The target here is a DUF2087 domain-containing protein from Burkholderiaceae, and the binder is a minibinder of 94 residues.

Target sequence: MSDRQLETDLTIEKIATAFAPDAHYTESEISKICQLFTTDYARLRRYLVDRGVLQRQNNVYRRVLSP

Starting binder sequence: MEEEEEEEEEEEKEILKDLADHLVKNLNKLIAEEGLGIEGVKVEIDKDGNIYIFFRDKDGVDRRASFAEFIALLKKERKEAIEEERRRRRRRRQ

This is the structural model for those sequences.
Amino acid sequence: MSDRQLETDLTIEKIATAFAPDAHYTESEISKICQLFTTDYARLRRYLVDRGVLQRQNNVYRRVLSP
Amino acid sequence: MEEEEEEEEEEEKEILKDLADHLVKNLNKLIAEEGLGIEGVKVEIDKDGNIYIFFRDKDGVDRRASFAEFIALLKKERKEAIEEERRRRRRRRQ
Repeated sequence: MSDRQLETDLTIEKIATAFAPDAHYTESEISKICQLFTTDYARLRRYLVDRGVLQRQNNVYRRVLSP
Repeated sequence: MEEEEEEEEEEEKEILKDLADHLVKNLNKLIAEEGLGIEGVKVEIDKDGNIYIFFRDKDGVDRRASFAEFIALLKKERKEAIEEERRRRRRRRQ
């Protein structure tokens, strides 16, 4: 998938469904999930944090639930 | 107005199809690399945009899971494989 496709709201929404609510993931686990969509998985992982889909704390990632 | 909305829906269907194709390819690759015994992974996205994974489990049973459920299954299967190897090591010591 192109970087432009990956950055659409639609695509980000679908990627977010890979993560269970309140589940915790290591960076390796997040990277493996991101690799399902792109070879540039580190960029996607950072984008998911920047967009507020994931929250990173002490090298642990968790899915952010909307209020 | 309606014509523009219809074009956006067709574009979205193309994006979702491309997403599903990437998921099928990369999930099967990941499963093969990890040796999990899961086969025949197919990805479908329903009318409401929900992702479902269809697969044959290691016991040969055809199953369906949501995307998050399938990811959790892969994590569990890896953990169980590690645990089985530990049990085999203990038995060999006896």

The site on the target is a mostly greasy surface with charges around it. Leu10, Ala18, Ile33, Leu36 and Phe37 supply the hydrophobic part, Lys14, Lys32 and Glu29 the charges, and Met1 sits in a loop alongside. The binder covers this surface with two helices. Its first helix lays Leu16, Leu19, Leu23 and Leu27 along it, its second adds Phe67 and Ile71, and a strand between them reaches Lys14.

Every structure below, and every gain, loss or tie, is a computed estimate and not a laboratory measurement. Each variant was compared with the working design, meaning the best design so far, which changed only when a variant was predicted to beat it.

## Variant 1: D18P/R78H

Both mutations were in the binder's helices. Asp18, in the first, only grazed the target's Met1 and Gln5. Arg78, in the second, lay along the target's Lys32 despite the matching charge. The result was a predicted loss, so the starting design remained the working design. Pro18 still only grazed the same two residues, while His78 lost most of its contact with Lys32. Proline fits poorly inside a helix, which may have been the main cost, but the pair was not separated.

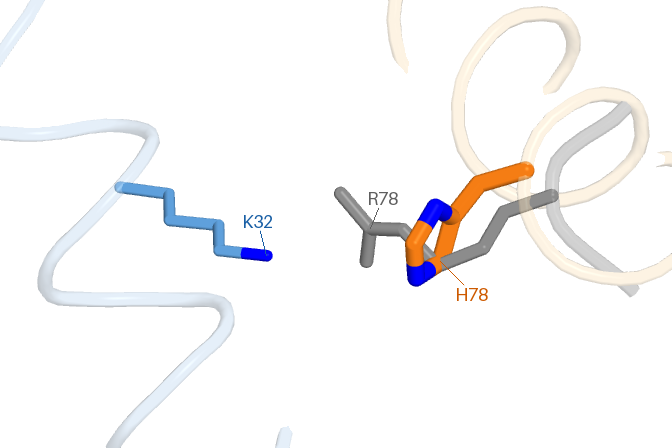
Close-up of R78H beside the target's Lys32, with the old side chain in gray, the new one in orange and the target in blue. Only one of the repeated predictions is pictured each time, with dashes for its possible hydrogen bonds; the description keeps to bonds found in a majority of the models.

## Variant 2: L16I/L19A/L27V/E34K

Four positions on the first helix changed. Leu16 had packed against the target's Leu10 and Lys14, Leu19 against Met1, Lys14 and Phe37, and Leu27 against Leu36. Glu34 had formed a salt bridge with Lys32. This was another predicted loss, and the variant was dropped. The binder shifted in its modelled pose: Ile16 met Thr11 and Ile15, Ala19 touched Leu10 and Phe37, Val27 only grazed Leu36, and Lys34 found no steady partner. Smaller side chains at 19 and 27 probably left the greasy surface less well filled.

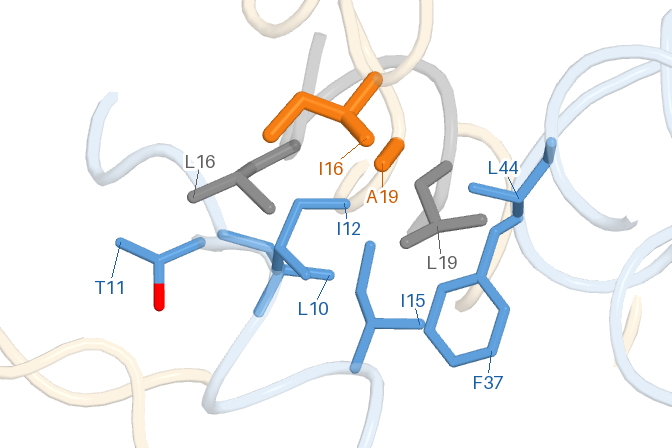
Close-up of L16I and L19A near the target's Leu10, Thr11, Ile12, Ile15, Phe37 and Leu44, with the old binder laid onto the new pose.

## Variant 3: L27M

Here a single mutation changed Leu27, which rested on the target's Leu36 from the first helix. It brought a predicted gain, and Met27 entered the working design. The new side chain still packed against Leu36. Nearby, the binder's Leu19 picked up Thr11, and the His22 side chain swapped its hydrogen bond from the backbone of Met1 to that of Phe37. Methionine is longer and more flexible than leucine, so it may simply have settled better against this surface.

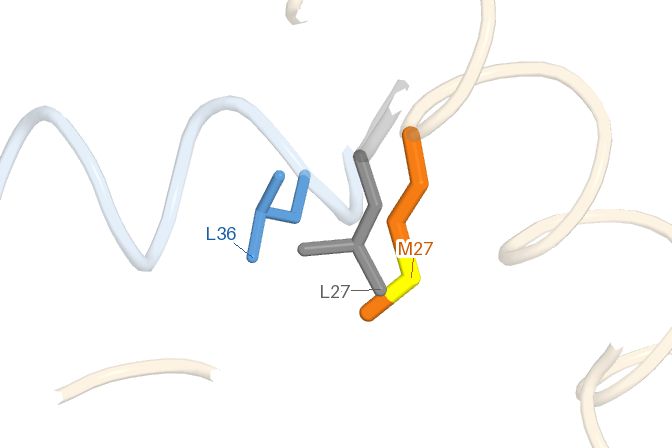
Close-up of L27M against the target's Leu36.

## Variant 4: L23F/L30K

Leu23 sat in the middle of the first helix's greasy face, against the target's Leu36 and Phe37. Leu30, further along, covered Gln35 and Leu36. Changing both gave a large predicted loss, and the working design stayed as it was. The model no longer placed the binder with confidence, so there were no new contacts to interpret. A charged lysine in place of a buried leucine is one plausible cause, though the bulkier Phe23 could equally have contributed.

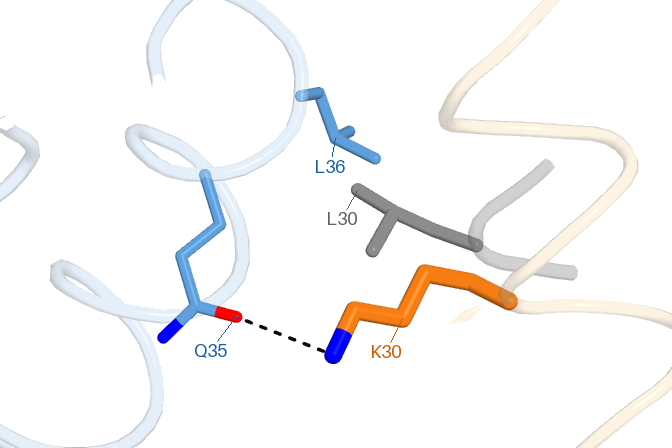
Close-up of L30K near the target's Gln35 and Leu36.

## Variant 5: L19F/L23R/N26F/M27F

This variant rebuilt much of the first helix's contact face. Leu19 touched the target's Met1, Thr11, Lys14 and Phe37; Leu23 touched Leu36 and Phe37; Met27 touched Leu36. The side chain of Asn26 hydrogen-bonded to the backbone of Leu36. The predicted loss was large, and none of the four was kept. Once more the modelled placement was too uncertain to read contacts from. Three added aromatic rings and a buried charge probably could not fit where compact side chains had been.

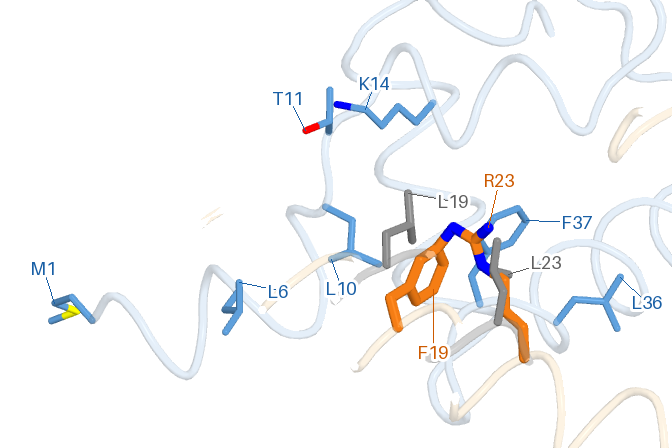
Close-up of L19F and L23R near the target's Met1, Leu6, Leu10, Thr11, Lys14, Leu36 and Phe37.

## Variant 6: H22T/K75M

His22, on the first helix, packed against the target's Met1 and Phe37 and hydrogen-bonded to the backbone of Phe37. Lys75, on the second, held a salt bridge with Glu29. Together the mutations gave a predicted gain, and both were carried forward. Thr22 kept its packing on Met1 and Phe37, and Met75 reached Ile33 as well as Glu29. Asp18 gained a hydrogen bond to Gln5, and Arg78 one to Ser28. Greasy contact with Ile33 may have outweighed the lost salt bridge, but neither mutation was tested alone.

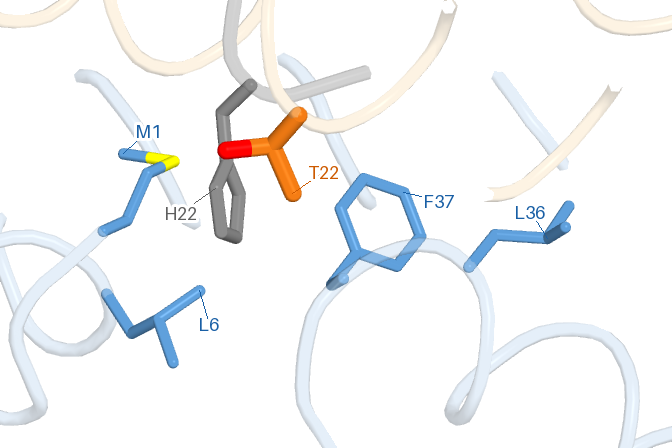
Close-up of H22T near the target's Met1, Leu6, Leu36 and Phe37.

## Variant 7: D18E/L23I/M27L/G49S

Asp18 hydrogen-bonded to the target's Gln5, Leu23 packed on Leu36 and Phe37, and Met27 packed on Leu36. On the strand, the backbone of Gly49 hydrogen-bonded to Lys14. The four mutations together produced a predicted loss and were set aside. Glu18 turned to Met1, Ile23 kept Phe37 but not Leu36, Leu27 stayed on Leu36, and Ser49 merely brushed Lys14. The missing backbone hydrogen bond at 49 may be part of the reason.

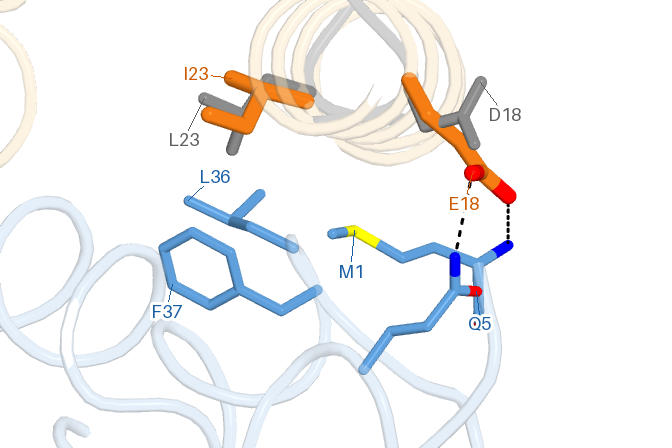
Close-up of D18E and L23I near the target's Met1, Gln5, Leu36 and Phe37.

## Variant 8: N50D

Asn50 sat on the same strand as Gly49 but had no steady contact with the target. Replacing it made no real difference to the prediction, and the working design kept its asparagine. Asp50 found no steady contact either, which fits a position that faces away from the interface.

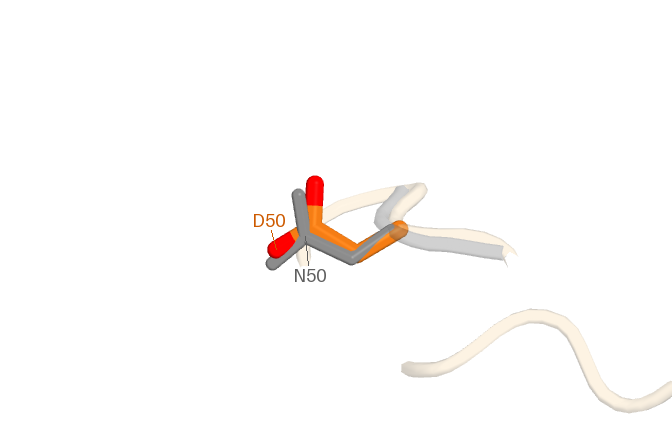
Close-up of N50D, with no target residue near enough to be drawn.

## Variant 9: L19Q/E34M/F67A/R78K

Leu19 packed on the target's Met1, Lys14 and Phe37, and Phe67, on the second helix, on Ala18 and Phe37. Glu34 was paired with Lys32, while Arg78 lay against Lys32 and hydrogen-bonded to Ser28. Changing all four led to a large predicted loss, so nothing was adopted. The binder could not be placed confidently. Losing two greasy side chains that shared Phe37 is a likely contributor.

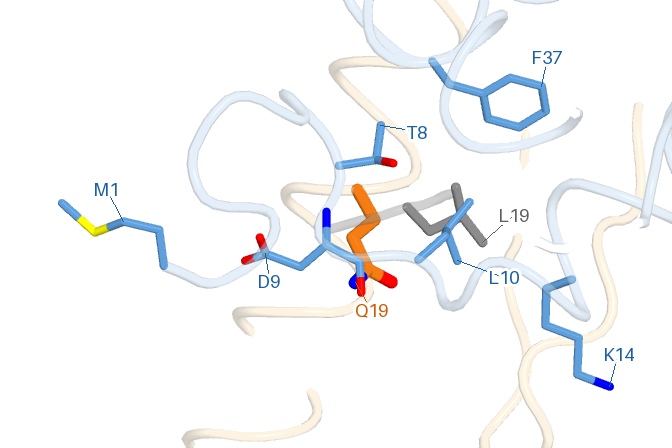
Close-up of L19Q near the target's Met1, Thr8, Asp9, Leu10, Lys14 and Phe37.

## Variant 10: F67Y

Phe67 was now tested alone, starting from its packing against the target's Ala18 and Phe37. Adding one hydroxyl group caused a predicted loss, and phenylalanine stayed. This happened even though Tyr67 made new hydrogen bonds, to Thr17 and to the backbones of Lys14 and Ala18, and still packed on Thr17 and Ala18. It did lose Phe37, and that greasy contact may have been worth more than the added polar ones.

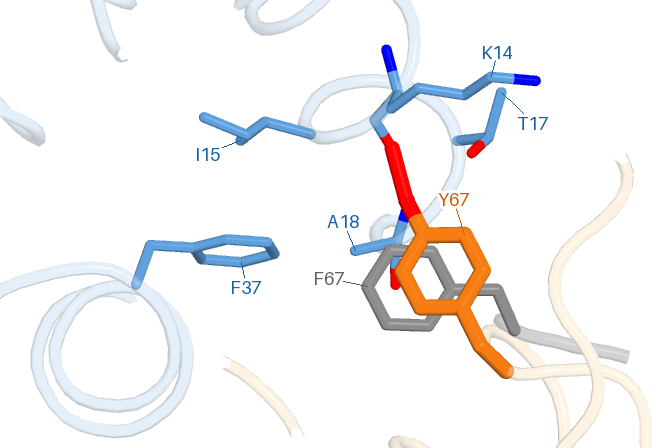
Close-up of F67Y near the target's Lys14, Ile15, Thr17, Ala18 and Phe37.

## Variant 11: I31V/A32K/N50D/A72L

None of these four positions had a steady contact with the target: Ile31 and Ala32 were on the first helix, Asn50 on the strand and Ala72 on the second helix. The combination gave a predicted gain, and all four joined the working design. Leu72 now packed on Ala20 and Tyr25, Ala68 also reached Ala20, and Asp50 grazed Lys14. Arg78 lost its hydrogen bond to Ser28. The larger greasy side chain at 72 offers the clearest explanation, but it was never isolated.

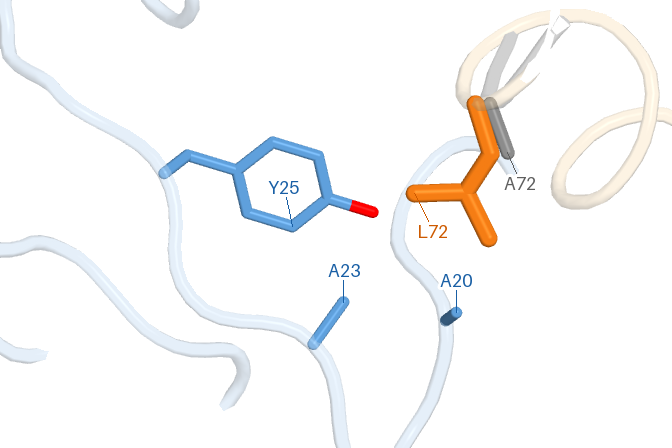
Close-up of A72L near the target's Ala20, Ala23 and Tyr25.

## Variant 12: E12D/L19F/L23F/R78K

Glu12 packed on the target's Leu10 near the start of the first helix. Leu19 covered Met1, Lys14 and Phe37, Leu23 covered Leu36 and Phe37, and Arg78 rested on Lys32. The outcome was a large predicted loss, and the working design was unchanged. Yet most contacts survived: Asp12 and Phe23 kept theirs, and Phe19 even added Thr11 and Ile15. Lys78 stayed near Lys32 without packing on it. Contact lists do not explain the size of the drop; crowding by the two larger rings is a possibility.

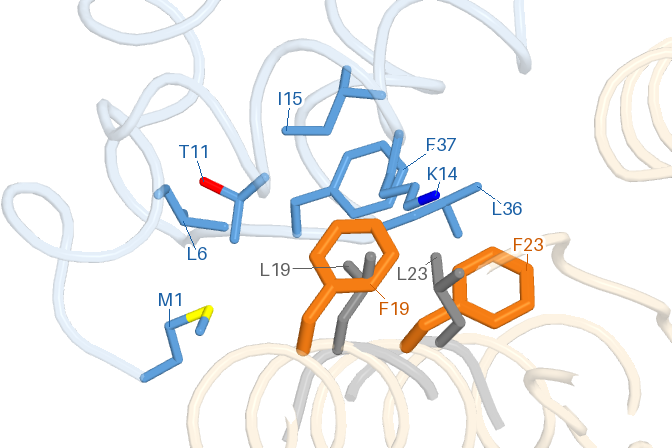
Close-up of L19F and L23F near the target's Met1, Leu6, Thr11, Lys14, Ile15, Leu36 and Phe37.

## Variant 13: E12Q

This time Glu12 changed alone, from its place against the target's Leu10. The prediction was essentially level, and glutamate was retained. Gln12 packed on Leu10 just as before, suggesting that the negative charge mattered little here.

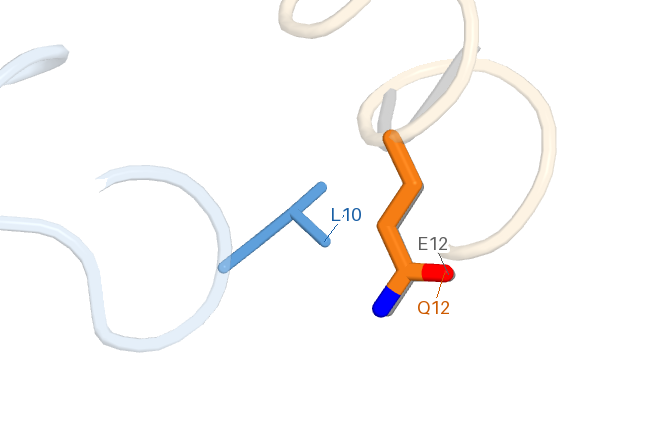
Close-up of E12Q beside the target's Leu10.

## Variant 14: L30M

Leu30 packed on the target's Lys32 and Leu36 from the far part of the first helix. Swapping it for methionine left the prediction about where it was, and the leucine stayed. Met30 touched the same two residues, though Ile51 on the strand lost its contact with Lys14. Both side chains are greasy and similar in size, which probably explains the tie.

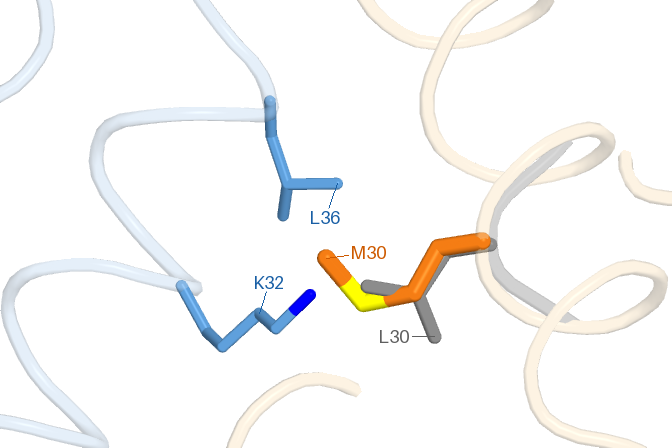
Close-up of L30M near the target's Lys32 and Leu36.

## Variant 15: R78M

Arg78 packed along the target's Lys32, with two positive charges close together. Removing the binder's charge had no clear predicted effect, and arginine remained. Met78 still packed on Lys32, while Leu30 lost its contact there. Any relief from the like charges was apparently too small to show.

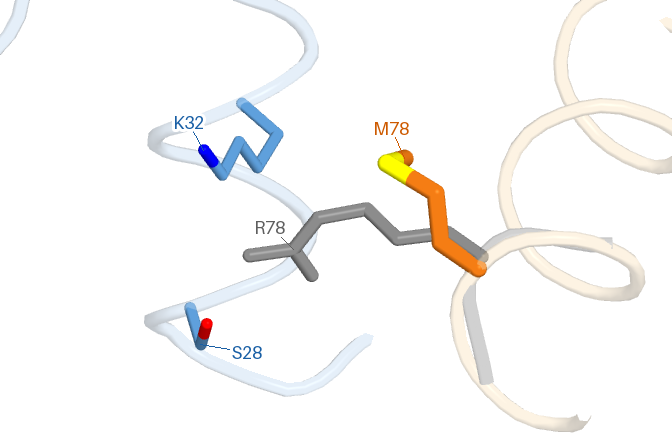
Close-up of R78M near the target's Ser28 and Lys32.

## Variant 16: L16Q/D18N/L30H/E34D

All four mutations fell on the first helix. Leu16 packed on the target's Leu10 and Lys14, Asp18 hydrogen-bonded to Gln5, Leu30 covered Lys32 and Leu36, and Glu34 paired with Lys32. A large predicted loss followed, and none was carried forward. Asn18 and Asp34 preserved their polar contacts, and His30 even added Gln35, but Gln16 only grazed its old partners. A polar side chain in that greasy spot may have been costly.

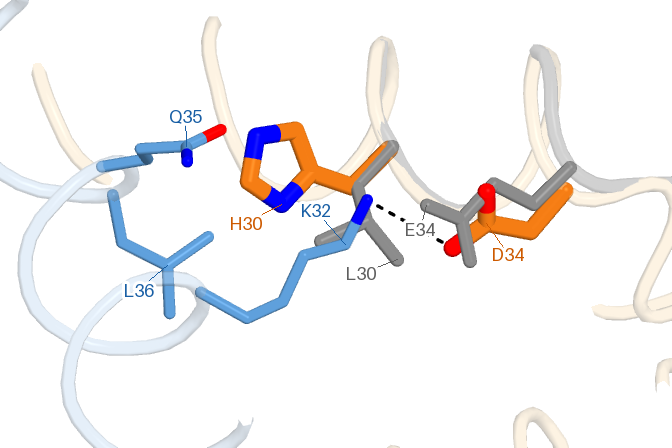
Close-up of L30H and E34D near the target's Lys32, Gln35 and Leu36.

## Variant 17: D59N

Asp59 was in a binder loop, with no steady contact to the target. Its replacement was predicted to be neutral, and aspartate stayed. Asn59 touched nothing either. Ile51 lost its contact with Lys14, with no visible link to the mutation.

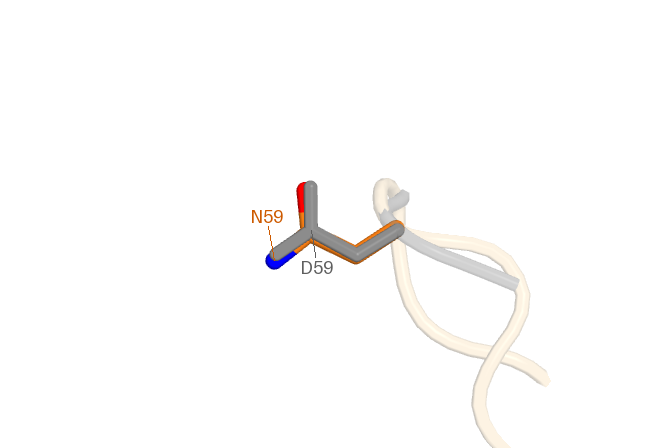
Close-up of D59N, with no target residue near enough to be drawn.

## Variant 18: I15H/T22L/L23I/F67A

Ile15 packed on the target's Leu10. Thr22 hydrogen-bonded to the backbone of Met1 and packed on Phe37, Leu23 covered Leu36 and Phe37, and Phe67 covered Thr17, Ala18 and Phe37. The four together gave a large predicted loss and were rejected. His15 gained Met1 and a hydrogen bond to Thr11, but Ile23 lost Leu36 and Ala67 kept only Ala18. The smaller side chain at 67 probably left a gap.

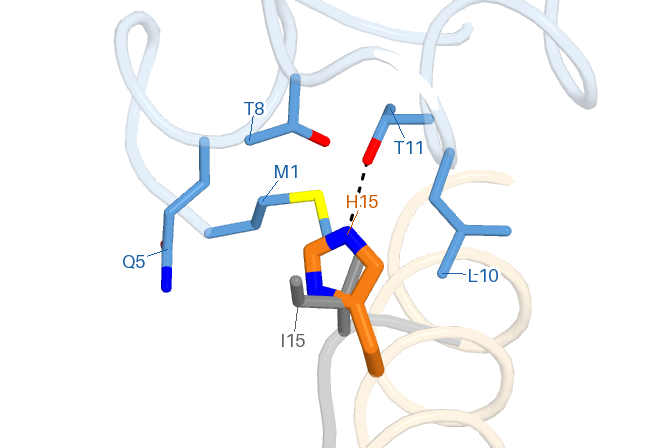
Close-up of I15H near the target's Met1, Gln5, Thr8, Leu10 and Thr11.

## The final design

The best design was the one reached with variant 11, carrying L27M, H22T/K75M and I31V/A32K/N50D/A72L. It was predicted to be far better than the start, with a confidently modelled interface.

Final binder sequence: MEEEEEEEEEEEKEILKDLADTLVKNMNKLVKEEGLGIEGVKVEIDKDGDIYIFFRDKDGVDRRASFAEFILLLMKERKEAIEEERRRRRRRRQ

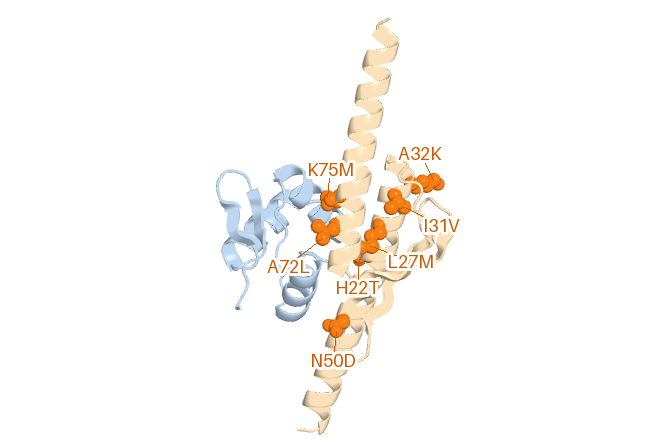
The whole final complex, with the target in pale blue, the binder in pale orange and the side chains that differ from the start as orange spheres.

## What this target wants from a binder

The predictions favor a greasy first helix fitted closely to the target's Leu10, Leu36 and Phe37. Leucine is the safest choice at 16, 19 and 23: smaller, larger, branched or polar replacements appeared only in losing variants, though always alongside other mutations. Position 27 favors methionine, whose gain over leucine was seen alone. Position 30 accepts leucine or methionine, while lysine and histidine there came only with losses.

On the second helix, phenylalanine at 67 is the best supported choice, since even tyrosine alone was predicted to be worse. Methionine at 75 and leucine at 72 add greasy contact with Ile33 and with Ala20 and Tyr25, but both arrived in groups, so their individual value is unproven.

Polar groups suit the edges. Glu34 can pair with Lys32, Asp18 can reach Gln5, and Asn26 can bond to the backbone of Leu36. Gly49 is worth keeping for its own backbone bond to Lys14. Positions 12 and 78 tolerate losing their charge, and 50 and 59 appear indifferent to the single changes tried. The main things to avoid are charges or extra rings within the greasy face of the first helix, and trading greasy contact for new hydrogen bonds at 67.